Mutating a minibinder against a Pyrobaculum AIG2-like protein

The target was the gamma-glutamylcyclotransferase AIG2-like domain-containing protein from Pyrobaculum.

Target sequence: MPYLFVYGTLKSGCGNHRYLKNAQFLGEAEVEGYTLIGVIIPYAVEAPGCKVKGELYRVSQEELEAIDQLEIPAGYARVEVEARTPWGAYKAWMYAYPERRGRCARESYNCE

Starting minibinder sequence: SKEKRERKKKKYRAIAKKYYPDDPEFQRTVELILEGPHMDEELLIFVRKYSNSPKAIAEFEAVAAE

Co-folded model of the target and the binder:
């Protein structure tokens, strides 16, 4: 079963978390080499030396395909990343925007 | 420019009102995005995720491309 790192509206307590209602929450995680743009609707972009904080889930292939239908039409690409947790690193999927920045912006998003 | 940004905002508001006149959550979200520093990018992501109208999305995309 694949791992999914989420940092935006899919996070627990946020508007699209229902897509993960049956997924296994594995804890908080970080992804290096990305930064968050956008305040209301966040998107991760490549940014060397930066990081993004979020949540790691174990998902079914069916759940991943459903999330693709939300994210891909919106312009995100599904990319493979290393999600770091206090107890190890996981190869995981993440939805990122195809853009590169030279400066760090935000590390985390709060939907409240 | 400041004038270009304000012109775009007016156009975005008009599109949101045209297609979603009775959807206050959609309207509020558009207004919040228009106040932020990444207006065009956030708005396109938002409407592509949440609009059920290909015509509305195309109109938003056209304004963003100005």
């Amino acid at each position: 079963m694949p791992y999914l790192f989420v940092y935006g509206t899919l996070k627990s307590g946020c508007g699209n978390h229902r897509y993960l209602k049956n997924a296994q929450f594995l804890g908080e995680a970080e992804v290096e080499g990305y930064t968050l743009i956008g305040v209301i609707i966040p998107y991760a972009v490549e940014a060397p030396g930066c990081k993004v904080k979020g949540e790691l889930y174990r998902v079914s292939q069916e759940e991943l395909e459903a999330i693709d239908q939300l994210e891909i039409p919106a312009g995100y690409a599904r990319v493979e990343v290393e999600a770091r947790t206090p107890w190890g690193a996981y190869k995981a999927w993440m939805y990122a925007y195809p853009e590169r920045r030279g400066r760090c912006a935000r590390e985390s998003y709060n939907c409240e | 420019s400041k004038e270009k940004r304000e012109r775009k905002k007016k156009k975005y508001r008009a599109i949101a009102k045209k297609y979603y006149p009775d959807d206050p959550e959609f309207q509020r979200t558009v207004e919040l995005i228009l106040e932020g520093p990444h207006m065009d990018e956030e708005l396109l992501i938002f409407v592509r995720k949440y609009s059920n109208s290909p015509k509305a999305i195309a109109e938003f995309e056209a304004v963003a491309a100005e």

All structures and binding effects described here were predicted by computation, and none was measured in an experiment.

Design 1. The E41V variant, set against the starting sequence, was predicted to be a stronger binder. The starting binder could not be placed reliably on the target, whereas Val41, in the binder's third helix, rested against target Tyr43 and Tyr97. A small hydrophobic side chain probably suited these aromatic rings better than a carboxylate, which is costly to take out of water. This design became the baseline.

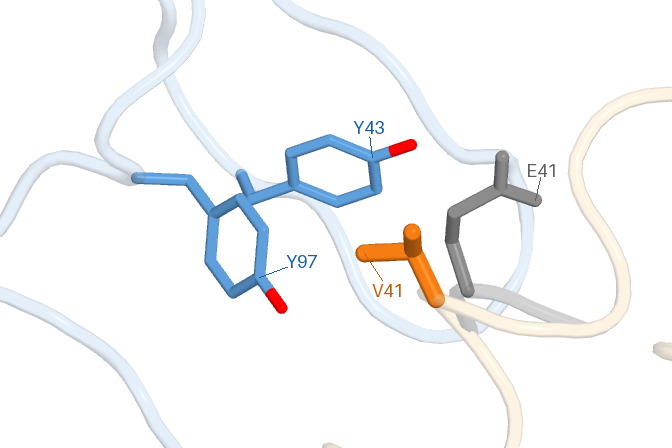
E41V beside target Tyr43 and Tyr97, with the old side chain in gray, the new one in orange and target residues in blue. Each close-up shows one of several predicted models, with close polar atoms joined by dashes; the text counts only contacts that most of the models share.

Design 2. Engineered into the baseline, the R48L mutation greatly loosened predicted binding. Arg48, further along the binder's third helix, had lain against target Pro73 and Ala74, and with leucine there was no longer a dependable bound arrangement. Hydrophobicity alone was apparently not enough here, and arginine's reach or polar tip may have mattered. Arg48 stayed.

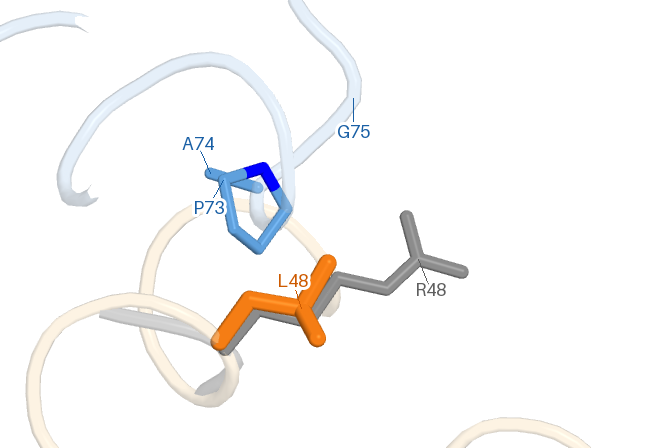
R48L overlaid on the baseline pose, with target Pro73, Ala74 and Gly75.

Design 3. With Y50K, the modelled interaction was less favoured than in the baseline. Binder Tyr50, also in the third helix, had formed a hydrogen bond with target Asn16, while the lysine variant's position on the target was uncertain. Lysine can donate hydrogen bonds too, but its flexible, charged chain was presumably a poor substitute for a hydroxyl held on a rigid ring. The mutation was dropped.

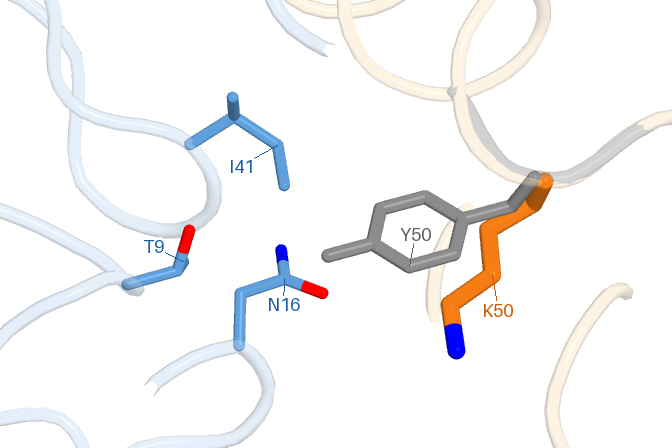
Y50K superimposed on the baseline pose, near target Thr9, Asn16 and Ile41.

Design 4. The F46Y variant was predicted to bind about as well as the baseline. Either ring at this third-helix position leaned on target Ile41, so the added hydroxyl seemed neither to disturb the contact nor to contribute to it. The baseline kept Phe46.

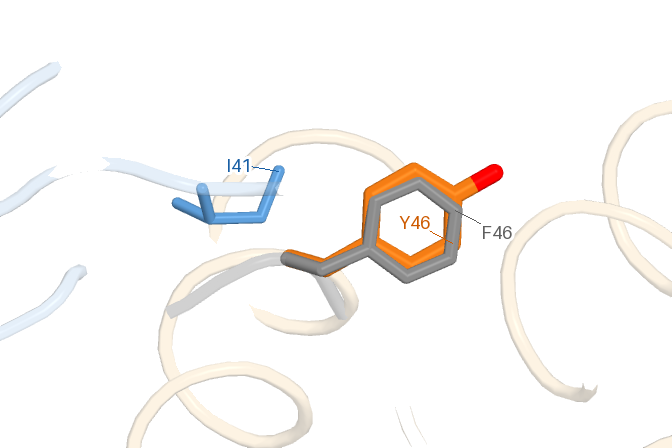
F46Y next to target Ile41.

Design 5. Introducing V41W into the baseline sharply weakened computed binding. The binder's valine had fitted against target Tyr43 and Tyr97, but tryptophan left the complex without a trustworthy placement. The indole was probably too bulky, which together with the starting glutamate suggested a site for something both nonpolar and small. Val41 was retained.

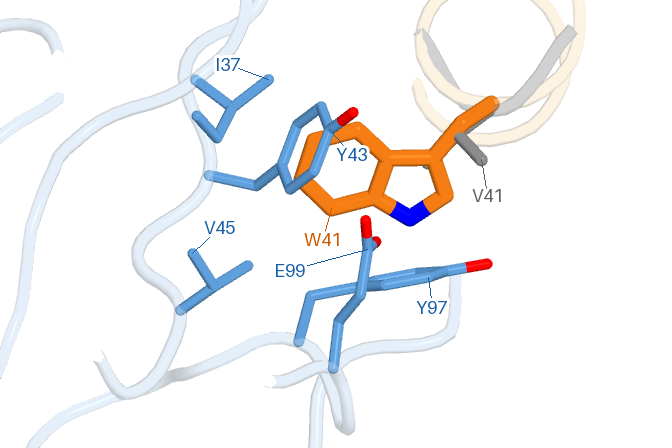
V41W overlaid on the baseline pose, among target Ile37, Tyr43, Val45, Tyr97 and Glu99.

Design 6. Under H38D, the predicted interaction was much more favoured than in the baseline. His38, in the binder loop just before the third helix, had touched target Ile37 and hydrogen-bonded to target Arg101. Aspartate kept the first contact and turned the second into a salt bridge. Pairing a negative charge with the arginine's positive one was the likely source of the gain. The new baseline carried E41V and H38D.

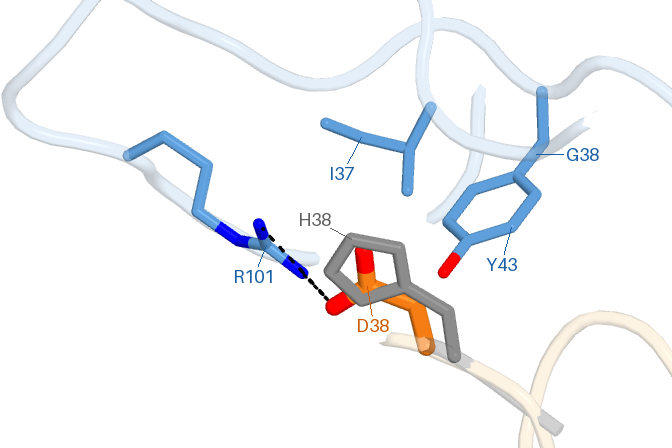
H38D with target Ile37, Gly38, Tyr43 and Arg101.

Design 7. Set against that baseline, the K11E variant was modelled as a roughly equivalent binder. Position 11 lay in the binder's first helix, where neither lysine nor glutamate made lasting contact with the target, which probably explains why reversing the charge mattered so little. Elsewhere, binder Glu42 picked up a packing contact with target Val39, to no evident benefit. The mutation was not carried forward.

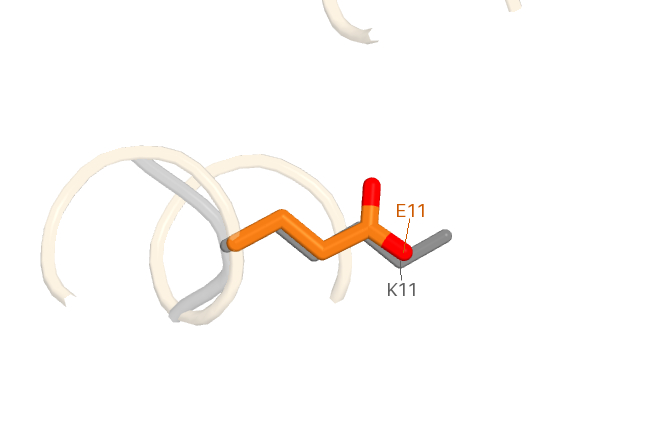
K11E on the binder, with no target residue near enough to be shown.

Design 8. Built into the baseline, F46H loosened predicted binding. Histidine still met target Ile41, as phenylalanine had, but binder Glu42 lost its packing against that same residue, and binder Asp38 came close to the like charge of target Glu99. Since tyrosine had been tolerated, the smaller, more polar imidazole may have been a poorer partner for isoleucine and let the neighbouring contacts shift. Phe46 remained.

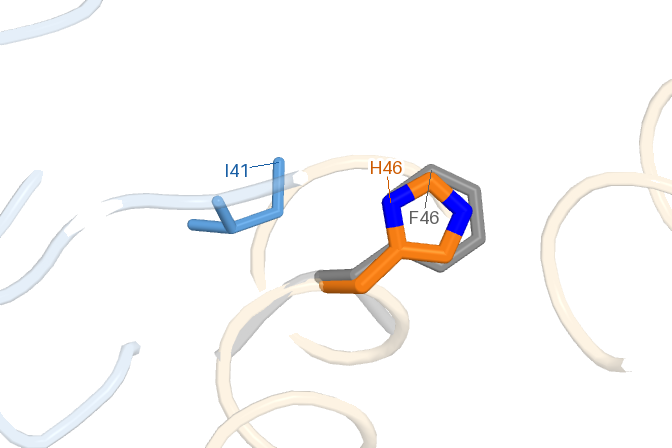
F46H next to target Ile41.

Design 9. With M39F and K49M together, the computed interaction was more favoured than in the baseline. Binder position 39, at the start of the third helix, had no persistent target contact as either residue. Binder Lys49, later in that helix, had lain against target Leu70, Ala74 and Tyr76 and formed a salt bridge with target Glu71. Methionine kept the packing and gave up the salt bridge. An uncharged chain may have suited this largely hydrophobic patch better, but neither mutation was tried alone, so the gain could not be assigned to one of them. Both joined the baseline.

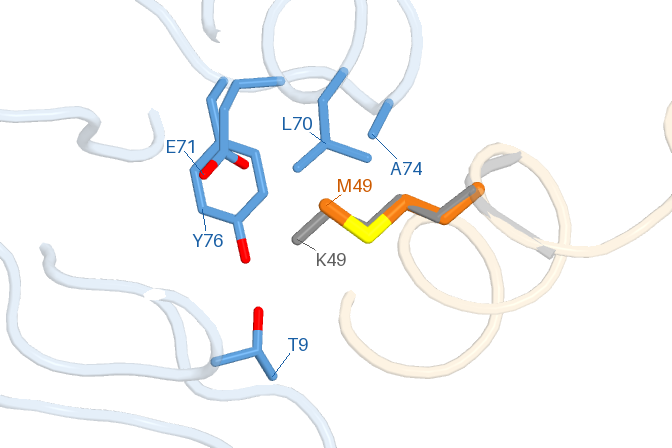
K49M among target Thr9, Leu70, Glu71, Ala74 and Tyr76.

Design 10. The I45H variant was predicted to be a far weaker binder than the updated baseline. Ile45, in the middle of the binder's third helix, had nestled among target Ile41, Tyr43, Tyr76 and Tyr97. Histidine still touched the tyrosines and even hydrogen-bonded to Tyr76, but lost the contact with Ile41. The new bond apparently could not pay for putting a polar ring in a hydrophobic pocket, and the mutation was discarded.

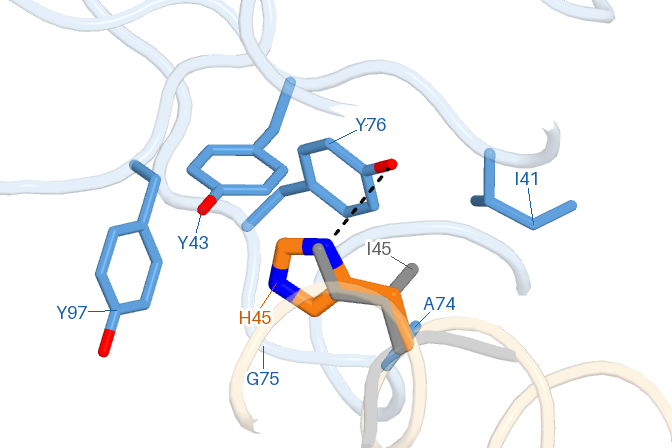
I45H surrounded by target Ile41, Tyr43, Tyr76 and Tyr97.

Design 11. Placed in the baseline, the I45R mutation severely loosened modelled binding. Where isoleucine had contacted target Ile41 and the surrounding tyrosines, arginine gave no convincing docked structure. Its length and the cost of burying its charge were both plausible causes. The binder kept Ile45.

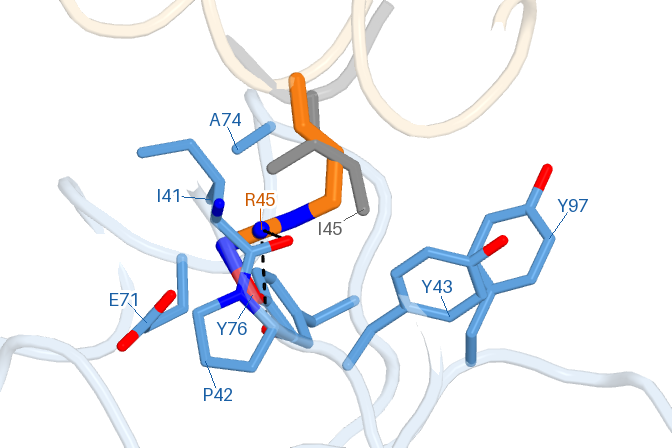
I45R with target Ile41, Tyr43, Glu71, Tyr76 and Tyr97.

Design 12. Under the combination of E42I and I45Y, the predicted interaction was strongly disfavoured relative to the baseline, and the binder had no well-defined placement. Glu42, in the binder's third helix, had packed against target Gly38 and Ile41 and hydrogen-bonded to the backbone of target Val39, Ile40 and Ile41. An isoleucine side chain cannot make those bonds, and tyrosine may have crowded the pocket that binder Ile45 had occupied. This design could not separate the two effects, and neither mutation was kept.

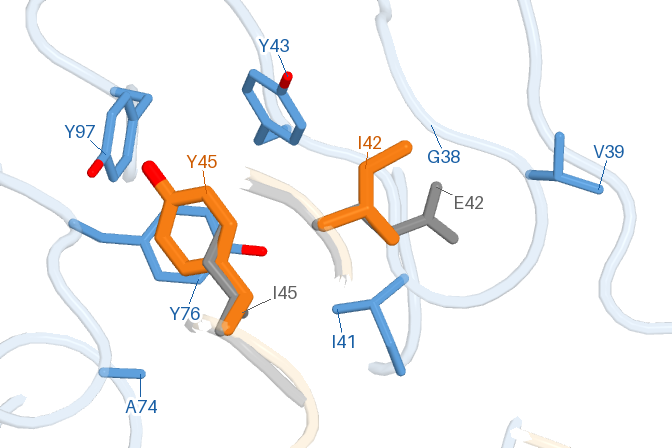
E42I and I45Y overlaid on the baseline pose, with target Gly38, Val39, Ile41, Tyr43, Tyr76 and Tyr97.

Design 13. Compared with the baseline, the I45M variant was computed to be an essentially equivalent binder. Methionine reached the same target residues as isoleucine, namely Ile41, Tyr43, Tyr76 and Tyr97. This suggested that the pocket needed a medium-sized, nonpolar chain more than it needed isoleucine's exact branching. With nothing gained, Ile45 stayed.

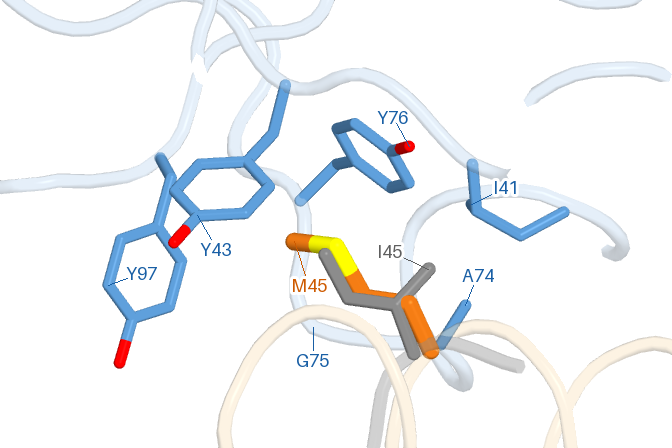
I45M surrounded by target Ile41, Tyr43, Tyr76 and Tyr97.

Design 14. Engineered into the baseline, R48H weakened predicted binding. In this baseline, binder Arg48 lay against target Ala74 and hydrogen-bonded to its backbone. Histidine touched target Pro73 and Ala74 and bonded to the backbone of Pro73 instead. These similar contacts did not clearly explain the loss, although the leucine and histidine results both fitted a preference for arginine's length or charge. The baseline was unchanged.

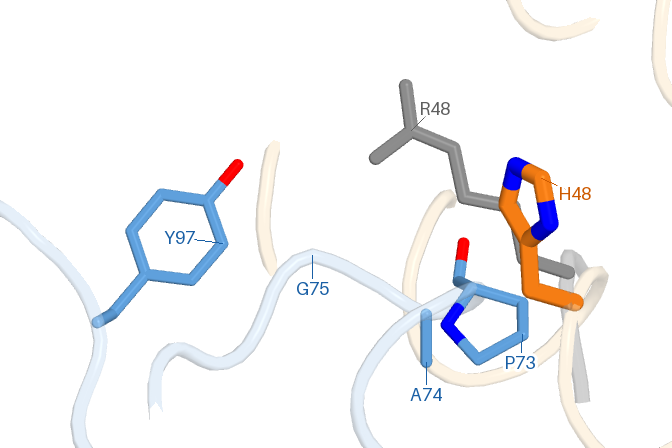
R48H near target Pro73, Ala74, Gly75 and Tyr97.

Design 15. With E42Y, the modelled interaction was far less favoured than in the baseline, and no reliable complex emerged. The binder's glutamate had engaged the backbone of the target loop from Val39 to Ile41. A carboxylate can accept hydrogen bonds from several backbone NH groups at once, an arrangement that a bulky ring with a lone hydroxyl was unlikely to reproduce. Glu42 was kept.

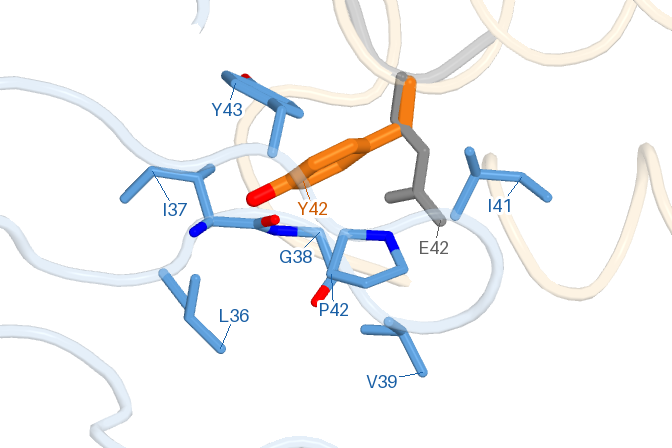
E42Y superimposed on the baseline pose, beside target Ile37, Gly38, Val39, Ile41 and Tyr43.

Design 16. The E42I variant, set against the baseline, was predicted to be a much weaker binder. It too could not be positioned with any certainty, probably because isoleucine had no way to replace glutamate's hydrogen bonds to the target loop. E42I alone was therefore enough for a large loss like that of design 12, while the effect of I45Y alone remained unknown. The mutation was not adopted.

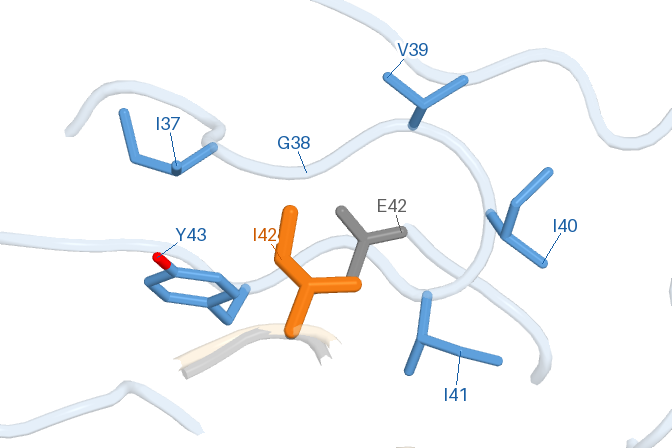
E42I overlaid on the baseline pose, beside target Gly38, Val39, Ile40 and Ile41.

The best overall was design 9, which carried H38D, M39F, E41V and K49M. It was predicted to bind far better than the starting sequence, and its interface was modelled with confidence.

Final minibinder sequence: SKEKRERKKKKYRAIAKKYYPDDPEFQRTVELILEGPDFDVELLIFVRMYSNSPKAIAEFEAVAAE

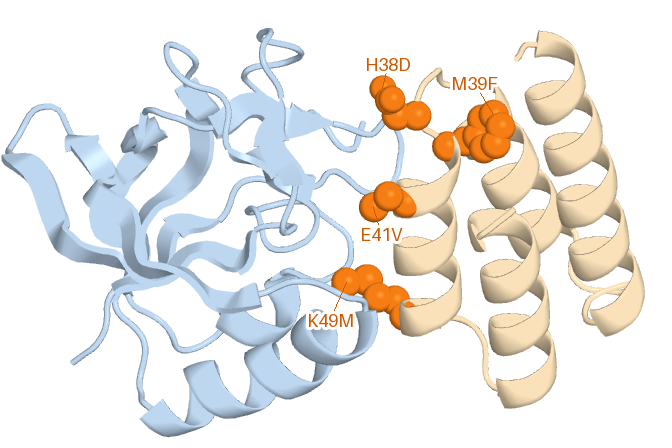
The whole final complex, with the target in pale blue, the binder in pale orange and the side chains that differ from the start as orange spheres.

For this target, the predictions favoured a helix with a nonpolar face flanked by specific polar contacts. Binder position 41 did best with a small hydrophobic residue, valine, against target Tyr43 and Tyr97. Position 45 took isoleucine or methionine in the pocket of target Ile41, Tyr43, Tyr76 and Tyr97, and position 46 took phenylalanine or tyrosine against target Ile41. Binder Met49 covered target Leu70, Ala74 and Tyr76, though its benefit was seen only together with binder Phe39. From the binder's second helix, Leu32 and Ile33 rested on target Ile40 but were never varied.

Among the polar contacts, the predictions favoured binder Asp38 opposite target Arg101, binder Glu42 on the target backbone from Val39 to Ile41, binder Arg48 at the backbone of target Ala74, and binder Tyr50 at target Asn16. On the binder, they argued against glutamate or a bulky ring at 41, polar or charged residues at 45, histidine at 46, shorter replacements for Arg48, lysine at 50, and trading the carboxylate of Glu42 for an aliphatic or aromatic side chain.